Biochemist: The target is a PIN domain-containing protein from Bacteroidota: MAYNLFLDINIIVDAYLAERQGNNDAWTIISAGEVGVFNLFLSESVINTTAYLTSKSIKADMFKKGINEMLSFITVLPCSNETVIKAYHTAKNDLEKAVLYQIALDNKMDYFVTSDLKDYKKIAHPLLPVISAKKMVELLEN
The starting minibinder is: MSKEVFRRIVAANREIRPKAQAAYARRKAKSGNSIDPSFEVFLEAGEEARTLLREIIREDEEK

Modelled complex:
């Protein structure tokens, strides 16, 4: 049974921007998901934030092609009123991260994959461990 | 899925990625710093990766 992996924005950025330090491991996760090794998930907000962060360096038509290809094998998870309410109840100071994590938790993901381990471990729930792309590859390779 | 299959997937990506990085460097030098060719390069590399990784999966399923 394949793991259900929720991808934080920095995993998408790492996989598709050639000069990112985490490019190899993020690419491995995404390409493995494309062939069915993982079930990959993200939220609409991940897409929107990626578009914003890359808007000056990547042409819109190329970004759209890349997103369309990813969405053929990556699922966009819904965010409910209850999810936002729960996230805001537990959040201390980073509401965006709290909502993103709560989306993954409410949809019963197996892992929350991010390079920002420090910030997400502050709000992590035992049912949804936070892991880096590097560690996920190491776990399955070994 | 076995760890051997996953190791083959990792190895296949290690083969593809140097080609993609070289193509990126060539296009980046040509376009300068104004446009990042990463998506173009990795979409193209993704087509090769899909073919190779799907073959790895198919071979394992036939065992």
């Amino acid at each position: 049974m394949a793991y259900n992996l929720f991808l934080d924005i920095n995993i998408i950025v790492d996989a598709y921007l050639a000069e990112r330090q985490g490019n190899n491991d993020a690419w491995t996760i995404i390409s493995a998901g494309e062939v069915g090794v993982f079930n990959l998930f993200l939220s609409e907000s991940v897409i929107n934030t990626t578009a914003y962060l890359t808007s000056k360096s990547i042409k819109a038509d190329m970004f759209k092609k890349g997103i369309n290809e990813m969405l053929s094998f990556i699922t966009v998870l819904p965010c409910s009123n209850e999810t936002v309410i729960k996230a805001y109840h537990t959040a201390k100071n980073d509401l965006e991260k709290a909502v993103l994590y709560q989306i993954a938790l409410d949809n019963k993901m197996d892992y929350f994959v991010t390079s920002d381990l420090k910030d997400y471990k502050k709000i992590a729930h035992p049912l949804l461990p936070v892991i880096s792309a590097k560690k996920m590859v190491e776990l399955l390779e070994n | 899925m076995s760890k051997e299959v996953f190791r083959r997937i990792v190895a296949a990506n290690r083969e593809i990625r140097p080609k993609a990085q070289a193509a990126y460097a060539r296009r980046k030098a040509k376009s300068g710093n104004s446009i990042d060719p990463s998506f173009e390069v990795f979409l193209e590399a993704g087509e090769e990766a899909r073919t190779l990784l799907r073959e790895i999966i198919r071979e394992d399923e036939e065992k």
Where do they meet?

Structural biologist: Binder helix 1 runs past the target's Val37, Phe38, Glu141 and Trp27. Helix 2 covers target Tyr16, Met62 and Val35. All structures and binding outcomes here are computed, not measured.

Biochemist: What affinity change is expected from the binder replacements aspartate 36 to glutamine, leucine 43 to tyrosine and alanine 49 to serine?

Structural biologist: An increase, so this becomes the current lead. Tyr43 keeps leucine's contacts, reaches target Met62 and hydrogen-bonds to Glu69. Gln36 trades a backbone bond with target Ser57 for one with Lys59, while Ser49 only grazes the target. Their contributions can't be separated.

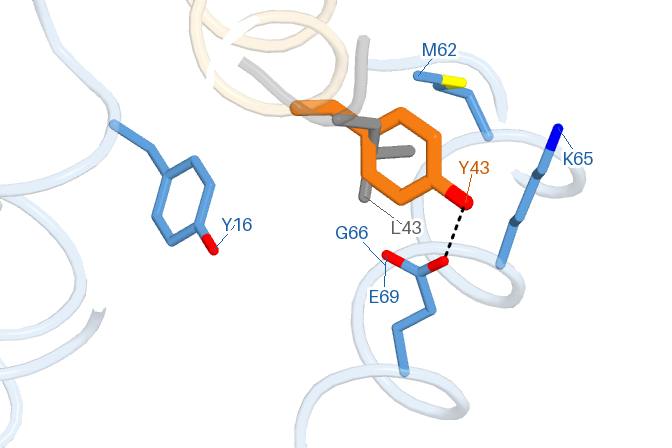
Leucine 43 to tyrosine near target Met62 and Glu69, with the old side chain gray, the new orange and target residues blue. Only one of the repeated predictions is pictured each time, with dashes for its possible hydrogen bonds; the text follows the consensus of the predictions, so the two can differ.

Biochemist: With leucine 53 to tryptophan and glutamate 55 to arginine, would binding suffer?

Structural biologist: Yes, severely, by prediction. No reliable complex emerges. Leu53 rests against target Ser31 and Val35, whereas Glu55 has no lasting contact, so bulk at 53 is the likelier problem.

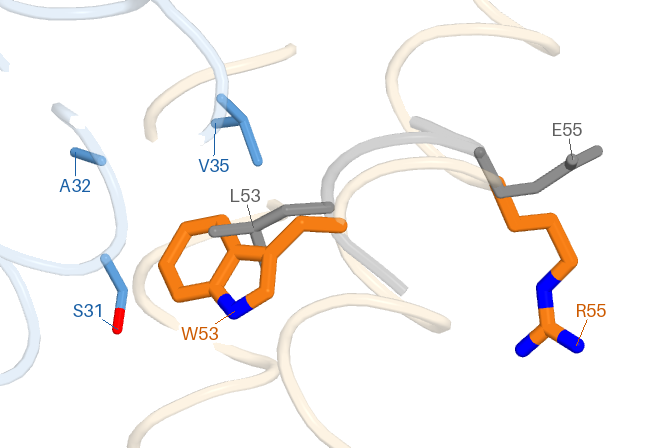
Leucine 53 to tryptophan and glutamate 55 to arginine, with target Ser31, Ala32 and Val35.

Biochemist: Are isoleucine 35 to leucine, phenylalanine 42 to glutamine and leucine 53 to tryptophan tolerated?

Structural biologist: No, predicted affinity falls sharply, and the binder's placement is uncertain. Ile35 normally touches target Leu17, and Phe42 meets Tyr16 and Trp27. Any replacement could be responsible, though Trp53 recurs.

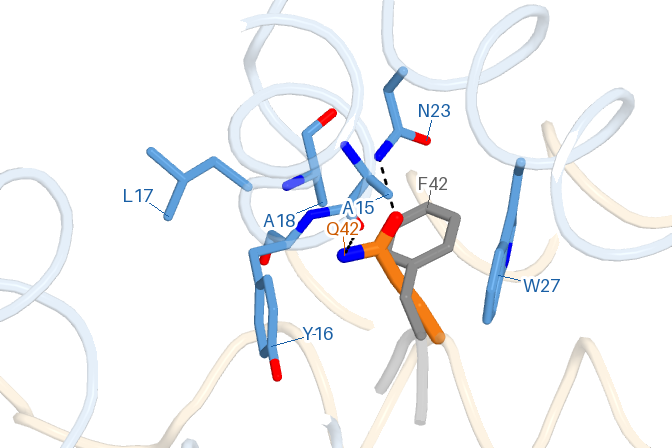
Phenylalanine 42 to glutamine near target Tyr16, Asn23 and Trp27.

Biochemist: Verdict on arginine 17 to threonine with phenylalanine 39 to isoleucine?

Structural biologist: Strongly beneficial in the prediction, and now the current lead. Thr17 hydrogen-bonds to target Asn24 where arginine bonded to Asn23, and still touches Trp27. Ile39 keeps target Ile58 and Met62 but gives up Tyr16 and Phe63. Smaller side chains may let the helices settle better.

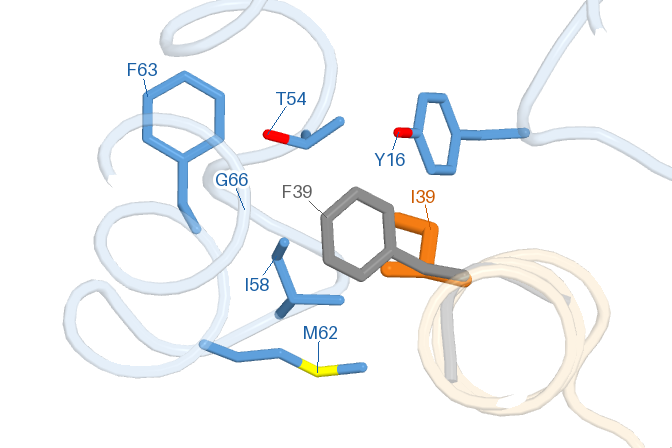
Phenylalanine 39 to isoleucine near target Tyr16, Ile58, Met62 and Phe63.

Biochemist: Would phenylalanine 42 to glutamine, leucine 53 to tryptophan and lysine 63 to glutamine improve on the current lead?

Structural biologist: No, a large predicted setback. Gln42 hydrogen-bonds to target Asn23, Trp53 keeps leucine's partners, and position 63 stays uninvolved. However, binder Val10 loses target Glu141, and Asn13 and Thr17 lose Trp27, suggesting helix 1 is disturbed.

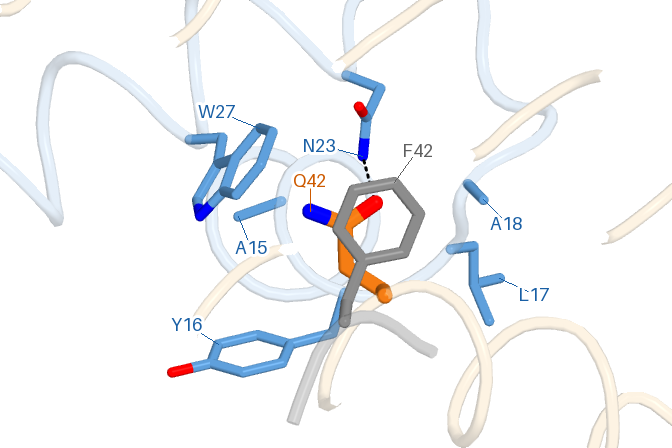
Phenylalanine 42 to glutamine beside target Tyr16, Asn23 and Trp27.

Biochemist: How should affinity respond to lysine 3 to leucine, phenylalanine 6 to tryptophan and valine 10 to tyrosine?

Structural biologist: With a steep predicted decrease, and no dependable binding mode. Phe6 nestles among target Val37, Phe38, Val137 and Leu140, with binder Val10 alongside, so enlarging both may overfill that patch. Leucine also lacks the amine that Lys3 can offer the target's Asn142 backbone.

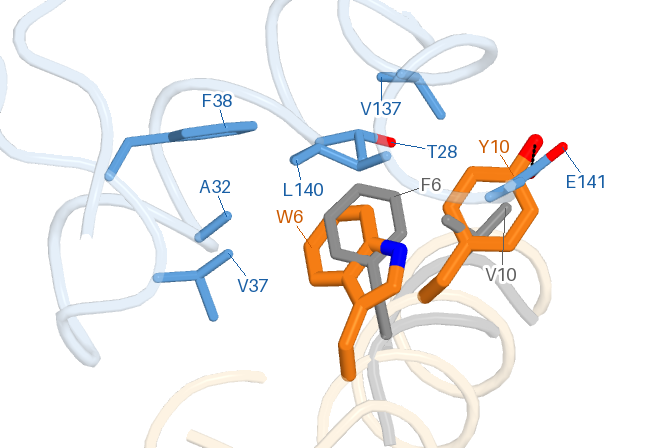
Phenylalanine 6 to tryptophan and valine 10 to tyrosine near target Phe38, Val137 and Glu141.

Biochemist: Would methionine 1 to tyrosine, isoleucine 35 to methionine and leucine 53 to tyrosine hurt binding?

Structural biologist: Yes, predicted binding suffers badly, with no trustworthy arrangement to inspect. The original residues touch target Val37, Leu17 and Val35, respectively. Another aromatic at 53 is suspect, but unproven.

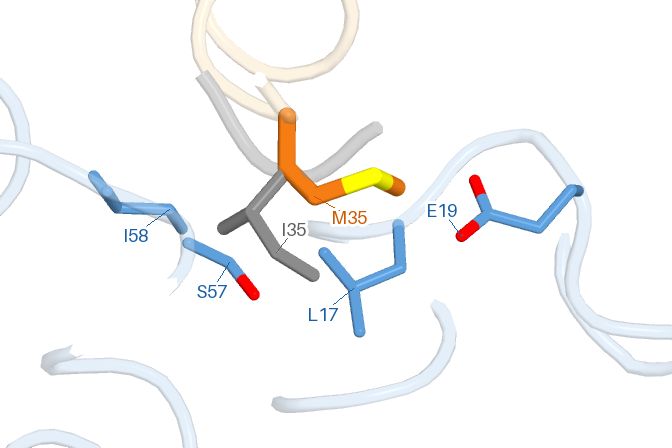
Isoleucine 35 to methionine near target Leu17, Ser57 and Ile58.

Biochemist: Does affinity survive isoleucine 35 to aspartate, tyrosine 43 to phenylalanine and serine 49 to alanine?

Structural biologist: No, the predicted loss is large and the docking unresolved. Aspartate would put charge beside the target's hydrophobic Leu17. Phenylalanine lacks the hydroxyl that can bond to the backbone of target Met62 and Gly66, and alanine trims the residue touching Trp27.

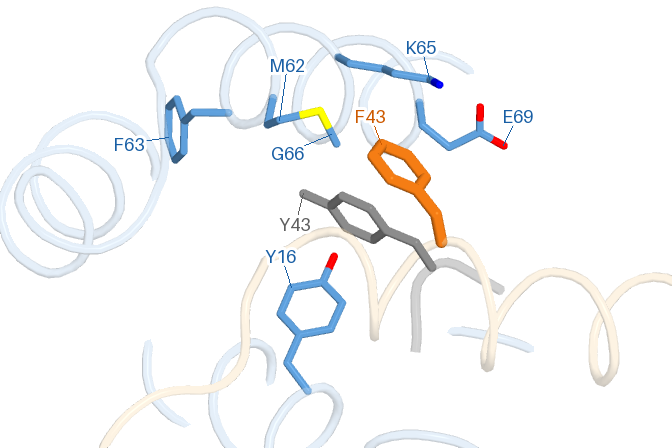
Tyrosine 43 to phenylalanine near target Tyr16, Met62 and Gly66.

Biochemist: Your verdict on arginine 14 to alanine, isoleucine 35 to leucine and phenylalanine 42 to glutamine?

Structural biologist: Beneficial, as modelled, and all carry into the current lead. Ala14 gives up a salt bridge to target Glu141, while Leu35 adds contact with Thr54. Gln42 hydrogen-bonds to target Asn23 and the Ala15 backbone, which phenylalanine's ring cannot do. Leu35 and Gln42 previously appeared only with Trp53, strengthening the case against that tryptophan.

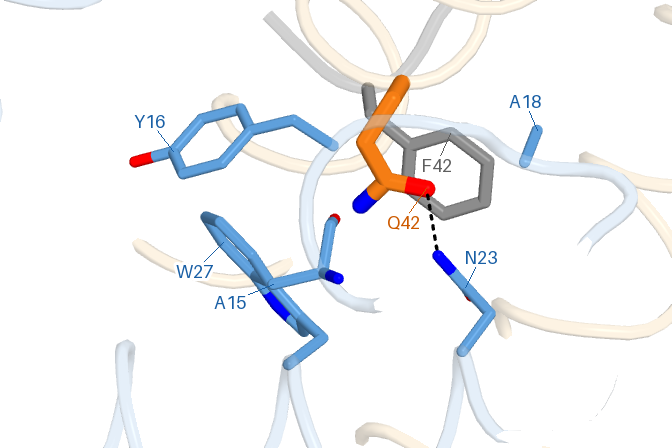
Phenylalanine 42 to glutamine among target Ala15, Tyr16 and Asn23.

Biochemist: Would a step with phenylalanine 6 to tyrosine, glutamine 42 to histidine and arginine 50 to tryptophan be an improvement?

Structural biologist: No, a major predicted setback, without a credible complex. Tryptophan forfeits Arg50's salt bridges to target Glu34 and Glu69. Tyrosine brings a hydroxyl to the greasy patch around target Phe38, and histidine may not reproduce glutamine's bonds.

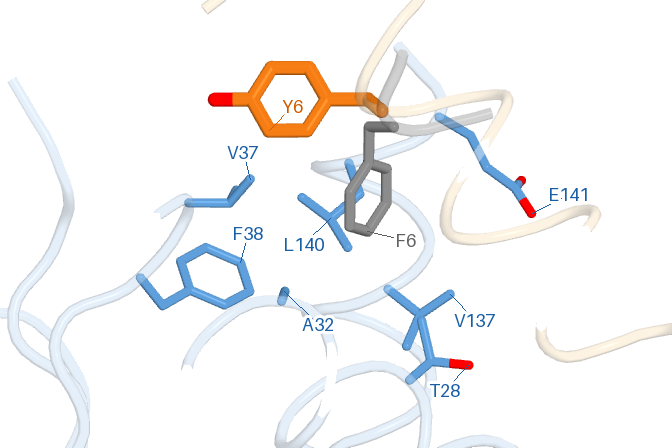
Phenylalanine 6 to tyrosine near target Val37, Phe38 and Leu140.

Biochemist: What is expected of leucine 53 to tryptophan with glutamate 61 to alanine?

Structural biologist: A large affinity decrease. Position 61 stays clear of the target. Trp53 adds target Trp27 and Glu34 to its contacts, but binder Ser49 loses Trp27, Arg54 loses Glu34, and Phe6 loses Phe38. The ring seems to gain at its neighbours' expense.

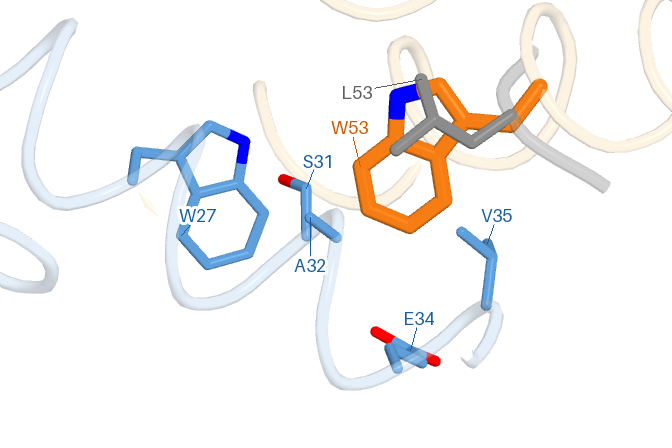
Leucine 53 to tryptophan among target Trp27, Ser31, Glu34 and Val35.

Biochemist: Would binding suffer from arginine 26 to glutamate, glutamate 47 to arginine and isoleucine 57 to alanine?

Structural biologist: Yes, greatly, the prediction says. Position 26 has no steady partner either way. Reversing the charge at 47 merely exchanges a like-charged neighbour, target Glu69, for another, Lys65. Alanine gives up most of Ile57's contact with target Val35.

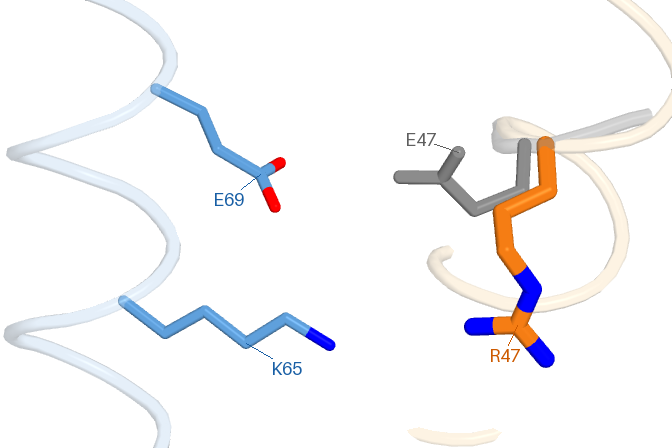
Glutamate 47 to arginine near target Lys65 and Glu69.

Biochemist: Are lysine 3 to asparagine, glutamate 40 to aspartate and serine 49 to aspartate tolerated?

Structural biologist: No, much predicted affinity is lost, and the binder shifts. Asn3 lacks lysine's bond to target Asn142. Asp40 leaves target Met62 and sits near the similarly negative Glu69. Asp49 loses serine's hydrogen bond and packing with target Trp27.

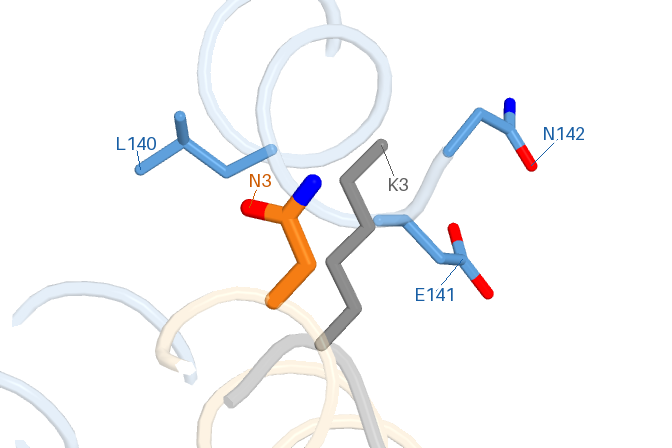
Lysine 3 to asparagine near target Leu140, Glu141 and Asn142.

Biochemist: And the verdict on alanine 20 to methionine, glutamine 21 to lysine and glutamate 40 to tryptophan?

Structural biologist: Highly detrimental in the model, which cannot place the binder convincingly. Ala20 has no regular partner, Gln21 skims target Ala18 and Arg20, and Glu40 leans on Met62. Crowding is possible, but these contacts don't identify a cause.

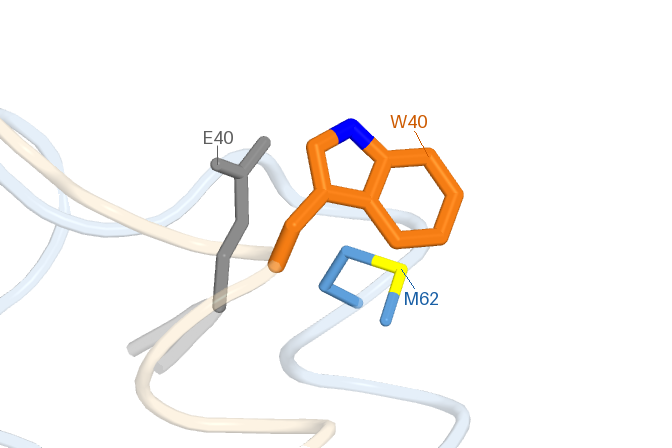
Glutamate 40 to tryptophan beside target Met62.

Biochemist: Would glutamine 21 to glutamate, serine 49 to leucine and arginine 50 to isoleucine beat the current lead?

Structural biologist: No, they are predicted to fall far behind. Glu21 remains peripheral. Leu49 meets target Ser31 instead of bonding to Trp27, and Ile50 touches Glu34 but cannot form arginine's salt bridges. Hydrophobic contact seems a poor substitute here.

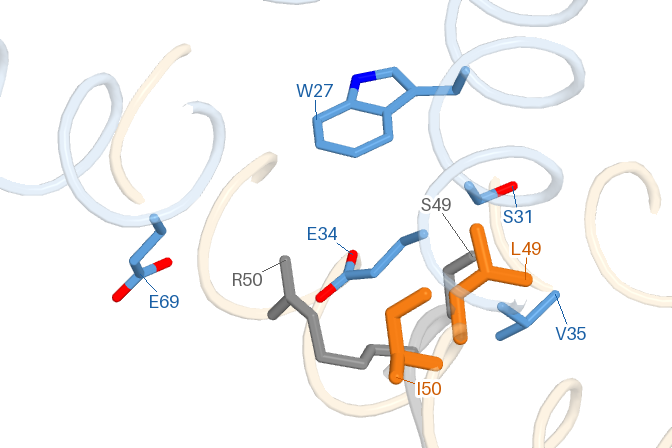
Serine 49 to leucine and arginine 50 to isoleucine near target Trp27, Ser31, Glu34 and Glu69.

Biochemist: What affinity change follows alanine 23 to glutamate with leucine 53 to tryptophan?

Structural biologist: A large predicted decrease. Position 23 stays off the interface. Trp53 retains target Ser31 and Val35, but binder Ser49 again loses Trp27. Though never changed alone, an aromatic at 53 consistently accompanies heavy predicted losses.

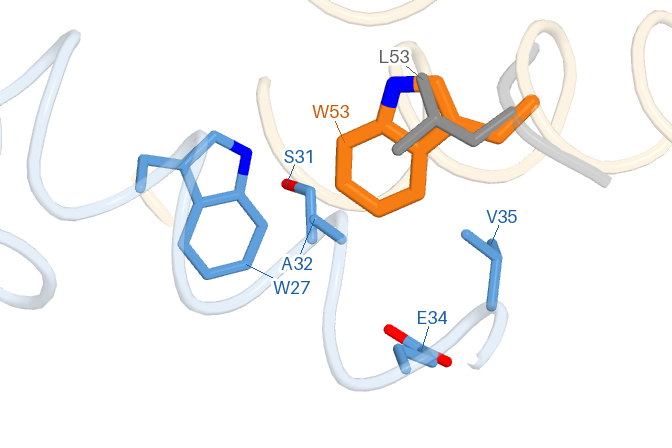
Leucine 53 to tryptophan near target Trp27, Ser31 and Val35.

Biochemist: Which design is best overall?

Structural biologist: The current lead, combining the first, fourth and ninth steps. It is predicted to bind far better than the start, with a confidently modelled interface: MSKEVFRRIVAANAEITPKAQAAYARRKAKSGNSLQPSIEVQYEAGEESRTLLREIIREDEEK

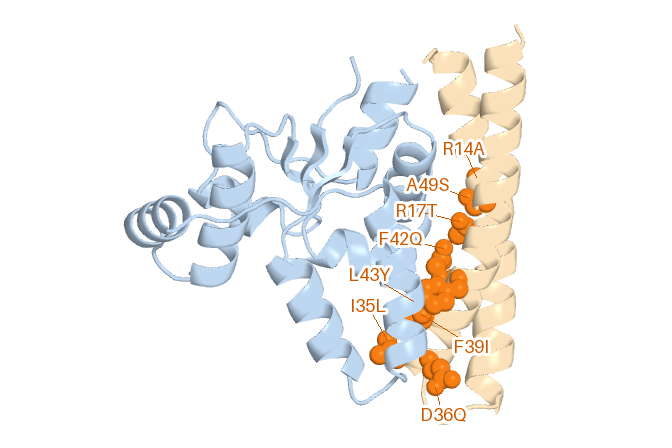
The final complex, with the target pale blue, the binder pale orange and side chains differing from the start as orange spheres.

Biochemist: So what does this target want?

Structural biologist: The predictions favor moderately sized hydrophobic binder residues: Phe6 against target Val37 and Phe38, Leu35 and Ile39 against Leu17, and Leu53 and Ile57 against Val35.

They also favor well-placed polar groups: binder Lys3 for target Asn142, Thr17 for Asn24, Gln42 for Ala15 and Asn23, Tyr43 for the Met62 and Gly66 backbone, Ser49 for Trp27, and Arg50 for Glu34 and Glu69.

Since replacements always came in groups, individual preferences remain inferences. The predictions argue most consistently against aromatics at binder position 53, and more tentatively against enlarging Phe6, putting aspartate at 35 or 49, and removing Arg50's charge.